User: The target is a disease resistance R13L4/SHOC-2-like LRR domain-containing protein, and the binder is an antibody Fv. How does the starting design sit on it?

Target: MEEKVKELLQNCPKLQLPCLPSVKDLTVWYCSNEQLKSISNLNALNQLHLCDSDQVSCFPEGMMNNMTSLATLHIYSFRELKELPSDITKLTALSHLRISNCGKLECLPEQGWERLSSLRQLSIIECKSLGSLPDGVRHFTSIFDY

Starting design: VH: QVQLQESGPGLVAPSQSLSITCTVSGFSSISYIDNWVRQPPGKGLEWLGMINSGGKFNYNSALKSRLSISKDNSKSQVFLKMNSLHTDDTARYYCARVYVAGMDYWGQGTTLTVSS VL: DIVLTQSPASLSASVGETVTITCRASGNIGYFLAWYQQKQGKSPQLLVYYADDLADGVPSRFSGSGSGTQYSLKINSLQPDDFGSYYCQHDTPRTSTFGGGTKLEIK

Modelled complex:
């Protein structure tokens, strides 16, 4: 059986994502809180691109706990997002983390960055409310561009 | 296997209208974006507009007064209409589909010549 | 409206060389930049999306980089099949624009 590997979702705020269990590369535009919650059920994801949200101020608790294969996380233009969840440091397969144009993002999790042993690129761009970086991310300072 | 095919009139007189049809087969994703792109002879690519799977559309701001993009989901077809043709509209016209990001699937294009 | 300026407009290189093509955006476009290759008489083909992700089947000697307003496509160890035109594109769900193109010719 051939599996669907990639999906693009836009303007589908009520779509229940468990109907896409084989998806490995997911891109969501105009992301809703409900979609974020259902993404936690997609434990086969390799790449997740979350783009353009006016609603989301925080990620649902525990959303990332089961994303053991996720290698790429891209968060773009979450205009109301104030913080990242501490779960993000549980993404042990993560090699690329990119956060761009999140103007209300005030802080990153202070602990747990040492668990991200596969992380090769951390890019933070146009996040104008972010005041400082945690000590644990200085190992990646050569890839910061904010 | 995904295929896109454009069909159009080939030759049209100035001031007339263009209608091109893109027929899509072999694709079954719930979300996608269909784009129209043209290329004048010897020149670069120019985006004309899009229509997504939900029917939302947008156009190149310089051309929007002359463009209309629509679709018929039952026939898996996307339509480009352009009014008030000028010789500068001579180009190869492509339809292209975004599956996830970037235009993954392109038709072969159809040439439009605007000449008296 | 975002304007993309590619440079150089044309480039001559030999097989085995490494070349870099640049694309500058008139405003911040995040990572929403794609690269296309177009061989003479053919439709464009997607090479890179999200600035640095290779499309399926694209050889690893191609790489994209950049963020904000500055982007590059690098082609290591040029092959005969790599000669043609290259376009950058600001790729969003509702609008798009292409750069003016770069013609890569055999020296």

Model: All structures and binding changes here are computed, and none is confirmed by measurement. H: and L: mark the binder's heavy and light chains, and target residues have no prefix. Numbering is sequential along each chain.

The heavy chain meets the target's K6 to Q10 stretch, with H:S31 and H:Y99 hydrogen-bonding to its backbone. The light chain covers neighbouring strands, where L:F32 rests against W29, C51 and Y76. L:D52 forms a salt bridge with R98, as does L:D56 with K6. Each trial is compared with the parent, the best design so far.

User: What happens to binding if we go with L:D56Y?

Model: Predicted binding is roughly unchanged, so the parent stays. This CDR-L2 position loses its salt bridge to K6, and the tyrosine finds no lasting partner. Elsewhere, L:N28 gains contacts with S100 and E126, and the L:G30 backbone bonds to H74, which may offset the loss.

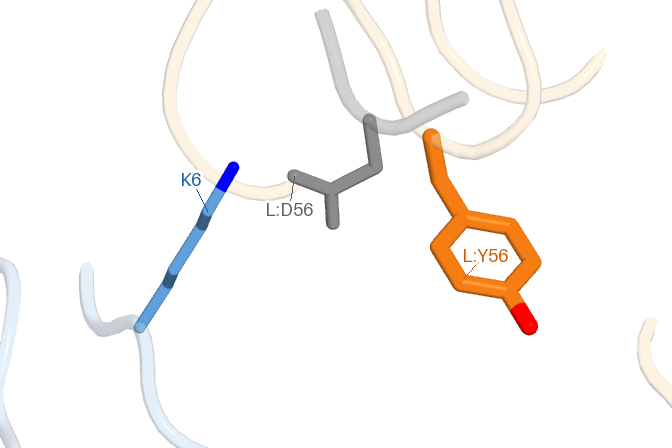
L:D56Y beside K6, with the old side chain gray, the new one orange and target residues blue. Here and below, any dashes link polar atoms that lie close in one sampled model; only those that persist from model to model count as bonds in the text.

User: Tighter or looser binding after L:N28R?

Model: Much looser, by prediction. In the parent, this CDR-L1 asparagine only grazes E126. Arginine might seem a natural partner for that glutamate, but the variant has no reliable pose, and the contacts don't explain so large a drop.

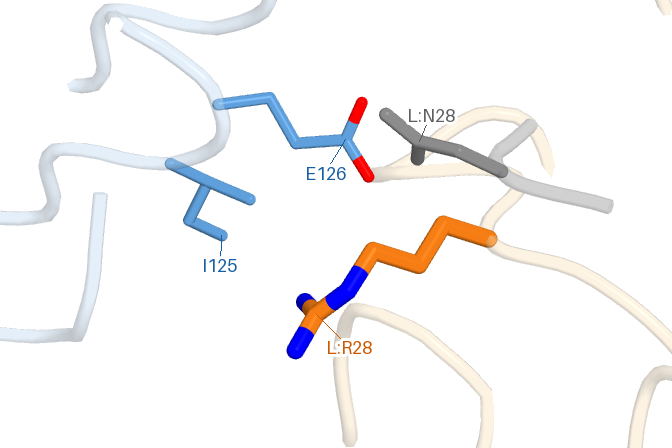
L:N28R with the target's I125 and E126.

User: L:F32G would impair recognition of the target. True?

Model: True, recognition is predicted to suffer badly. Glycine removes the CDR-L1 ring that lies against W29, C51 and Y76, and no dependable pose remains. That suggests this largely aromatic patch needs a sizeable nonpolar partner.

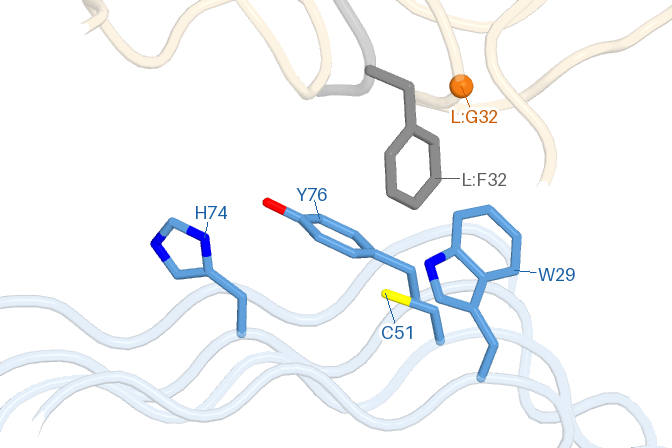
L:F32G among W29, C51, H74 and Y76.

User: Does L:F32E with L:P93I weaken the interaction?

Model: Yes, the modelled interaction weakens. Both original residues touch W29, the proline from CDR-L3, and the variant cannot be placed with confidence. A carboxylate probably suits that patch poorly, and losing proline may loosen the loop, but the effects can't be separated.

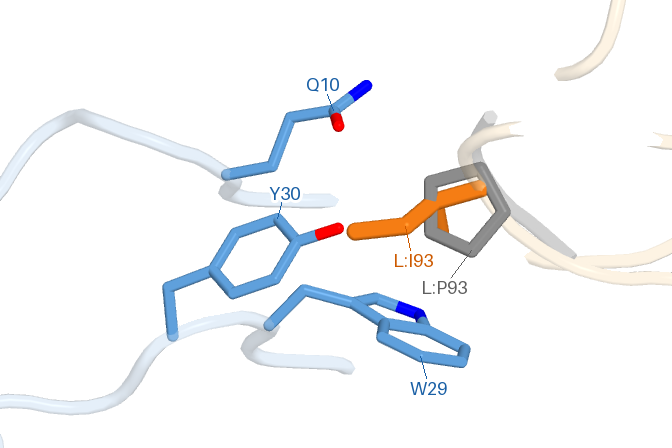
L:P93I near Q10, W29 and Y30, with the variant laid onto the parent's pose.

User: Does the variant with H:I33A, H:Y99L and L:P93R bind more tightly than the parent?

Model: No, computed binding is far weaker, with no trustworthy pose. In the parent, H:I33 in CDR-H1 contacts L8 and Q10, H:Y99 in CDR-H3 lies along K6 and bonds to its backbone, and L:P93 meets W29. These sites all change together, so no single substitution takes the blame.

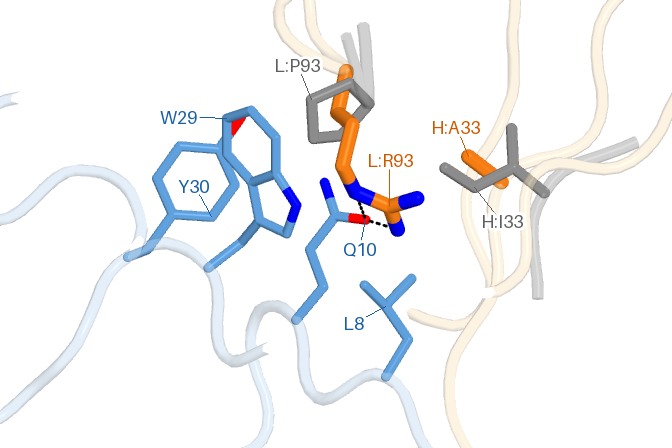
L:P93R and H:I33A with L8, Q10, W29 and Y30.

User: What happens if we go with H:Y32W and H:I33V?

Model: Predicted binding improves, and both substitutions enter the parent. The local CDR-H1 contacts explain little: tryptophan skims Q10 as tyrosine does, and the smaller valine touches L8 and Q10 more lightly than isoleucine. The gains lie on the light chain, where L:N28 bonds to S100 and leans on E126, and L:D53 bonds to Q47. The Fv may be settling a little differently.

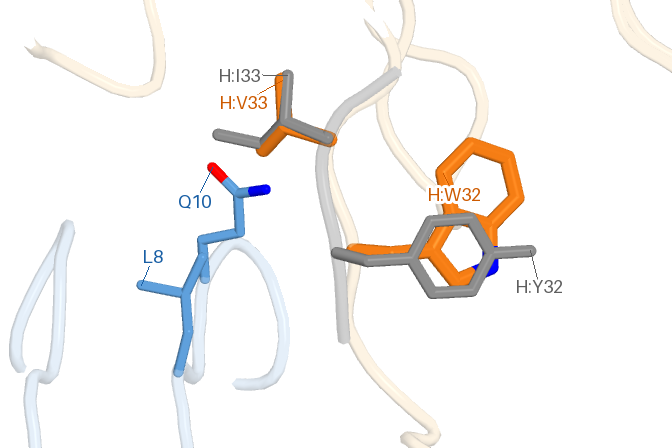
H:I33V and H:Y32W beside L8 and Q10.

User: Tighter or looser after L:F32K, L:Y49I and L:D53S?

Model: Looser in the prediction, and in a different pose. The lysine gives up the ring's packing against W29, C51, H74 and Y76 for a salt bridge with the target's D52, but sits near the like-charged R79. Framework position L:49 trades a hydrogen bond to K6 for contact with Y76, and L:S53 bonds to S100 instead of Q47. The new contacts apparently don't repay the lost ones.

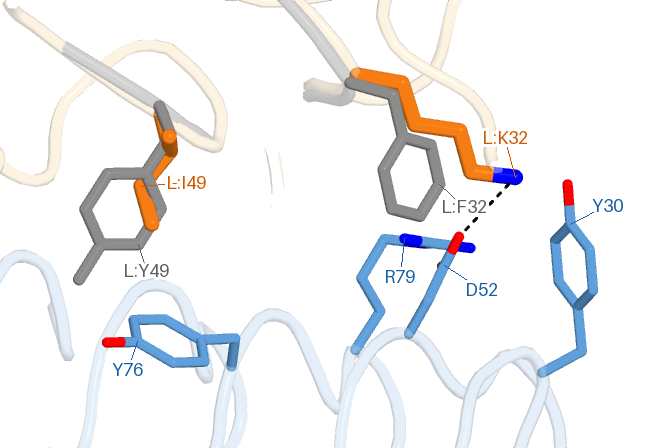
L:F32K and L:Y49I with the target's Y30, D52, Y76 and R79, the parent laid onto the new pose.

User: Together, H:V100T, L:T92V and L:P93G would impair recognition. True?

Model: True, a severe loss is expected, and the pose becomes uncertain. The parent's H:V100 sits against K6 and E7, while L:T92 and L:P93 both meet W29. Exchanging valine and threonine alters polarity at similar size, and glycine may make CDR-L3 too flexible, though none is tested alone.

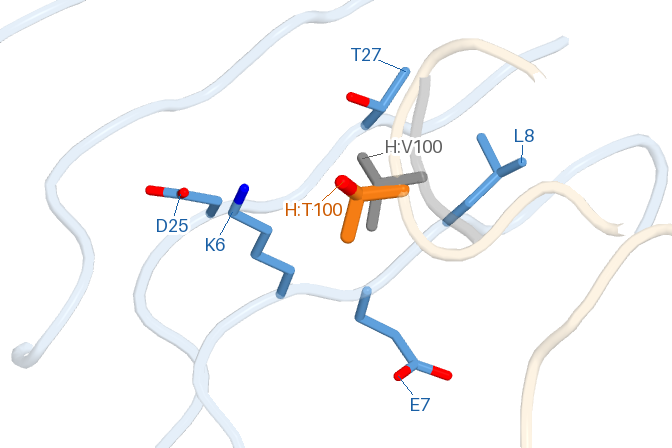
H:V100T with K6, E7, L8, D25 and T27.

User: Does L:G30D weaken the interaction?

Model: No, the modelled interaction tightens, and this substitution is carried forward. Glycine offers only a backbone hydrogen bond to H74. Aspartate reaches from CDR-L1 to lie against Y76, S100 and N101, bonding to S77, its backbone and S100. Hydroxyls and backbone amides are good donors for a carboxylate, which probably explains the gain.

The pose also shifts: H:I30 reaches L20, L:Y31 meets S100 and L:P93 meets Y30, while H:V100 leaves E7 and L:N28 leaves S100 and E126.

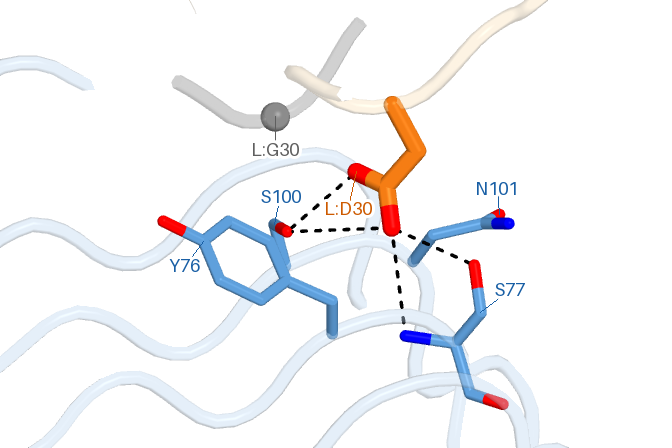
L:G30D among Y76, S77, S100 and N101.

User: Does the L:R94P variant bind more tightly than the parent?

Model: No, predicted binding is much weaker. This CDR-L3 arginine hydrogen-bonds to N11 and lies against Y30, and with proline no convincing pose emerges. Proline lacks arginine's reach and donor groups and restricts the backbone, any of which could matter.

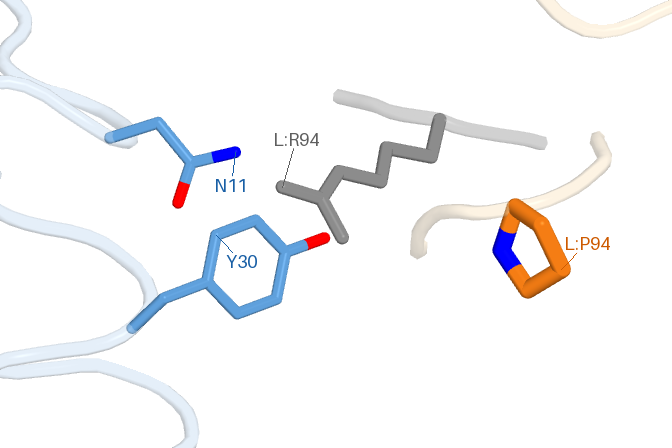
L:R94P near N11 and Y30, with the variant laid onto the parent's pose.

User: What happens with H:I30P, H:N52S and L:D56W?

Model: Computed binding gets far weaker, and the binder has no clear placement. In the parent, H:I30 nestles against L9, L15 and L20, H:N52 in CDR-H2 brushes Q10, and L:D56 pairs with K6. Since an earlier parent tolerates L:D56Y, disruption at the leucine patch is a plausible cause, but it isn't isolated.

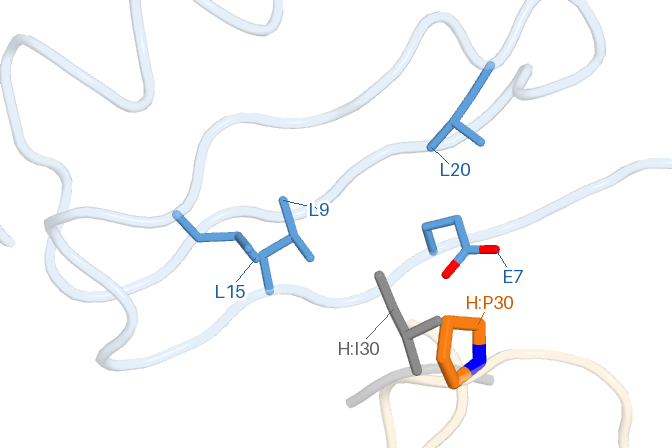
H:I30P with E7, L9, L15 and L20.

User: Tighter or looser after H:S28H, H:I30V and L:Y31K?

Model: Far looser, as modelled. Position H:28 loses its backbone bond to K4, and the shorter H:V30 gives up most of the leucine packing, only grazing E7 and L15. L:Y31 spreads over Y76, R98, S100 and I125, whereas lysine puts a positive charge near R98. L:D30 also loses Y76 and the S77 backbone, and L:T92 loses W29. Poorer packing and repulsion may both contribute.

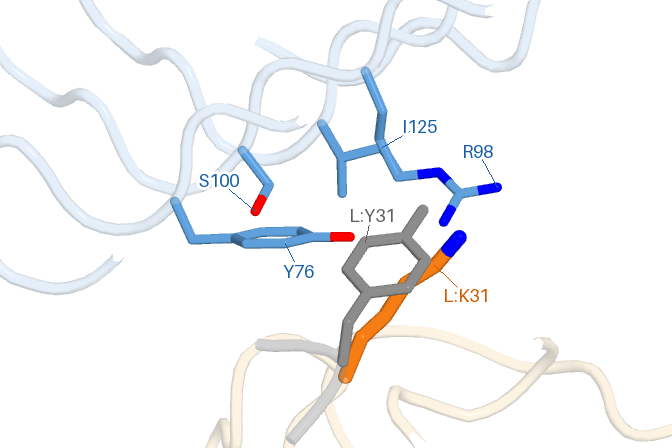
L:Y31K among Y76, R98, S100 and I125.

User: H:V33I with L:D52P would impair recognition. True?

Model: True, predicted recognition falls sharply. Isoleucine restores fuller contact with L8 and Q10, but proline in CDR-L2 removes the salt bridge to R98. Elsewhere, H:N52 gains packing with Q10 and L:R94 a bond to Y30, while H:I30 loses L20 and L:D30 loses the S77 backbone. The proline seems the likelier cause, though the pair leaves that open.

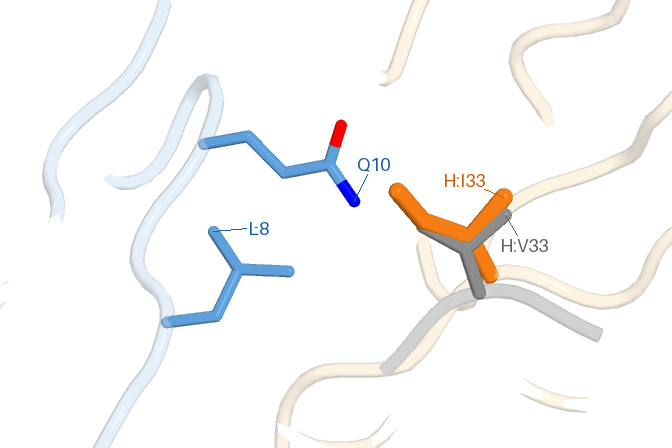
H:V33I beside L8 and Q10.

User: Does combining H:V100G, L:Y49E and L:D53E weaken the interaction?

Model: No, it is predicted to tighten, and this variant becomes the parent. L:E49 forms a salt bridge with K6, where the tyrosine has no stable contact. The longer L:E53 keeps a hydrogen bond to H49, rests against it and also bonds to H74. H:G100 gives up packing with K6 and just brushes L8. L:Y50 gains Y76, while L:R94 loses its bond to N11. The glutamates plausibly suit this lysine and these histidines, but the credit belongs to the set.

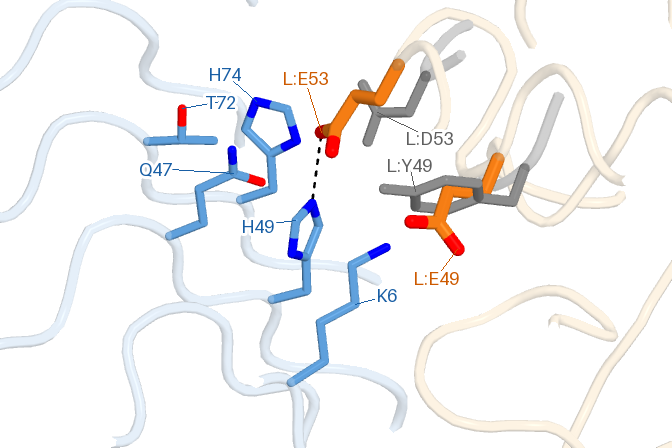
L:D53E and L:Y49E with K6, Q47, H49, T72 and H74.

User: Which design ranks best overall?

Model: The one carrying H:Y32W, H:I33V, H:V100G, L:G30D, L:Y49E and L:D53E. Its predicted binding is far better than the starting design's, and its interface is modelled with confidence.

Sequence: VH: QVQLQESGPGLVAPSQSLSITCTVSGFSSISWVDNWVRQPPGKGLEWLGMINSGGKFNYNSALKSRLSISKDNSKSQVFLKMNSLHTDDTARYYCARVYGAGMDYWGQGTTLTVSS VL: DIVLTQSPASLSASVGETVTITCRASGNIDYFLAWYQQKQGKSPQLLVEYADELADGVPSRFSGSGSGTQYSLKINSLQPDDFGSYYCQHDTPRTSTFGGGTKLEIK

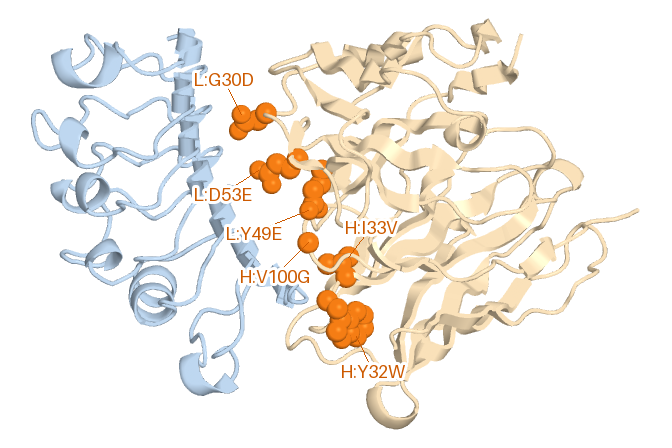
The whole final complex, with the target pale blue, the binder pale orange and side chains that differ from the start as orange spheres.

User: What does this target want from a binder?

Model: The predictions favor aromatic packing with well-placed acids around it. L:F32 covers W29, C51 and Y76, L:Y31 lies over Y76, R98 and I125, and L:P93 and the long L:R94 meet the W29 and Y30 region. Aspartate at L:30 suits the donors of S77 and S100. With support only from combined substitutions, the predictions also favor L:E49 facing K6, L:D52 facing R98, and L:E53 reaching H49 and H74. On the heavy chain, the best design keeps a branched hydrophobic residue at H:30 against the leucines, while H:S31 and H:Y99 bond to the target's backbone.

They argue against removing the L:F32 ring, or placing arginine at L:28 or proline at L:94. Less directly, they discourage a positive charge beside R98, replacing L:P93, and proline at H:30 or L:52.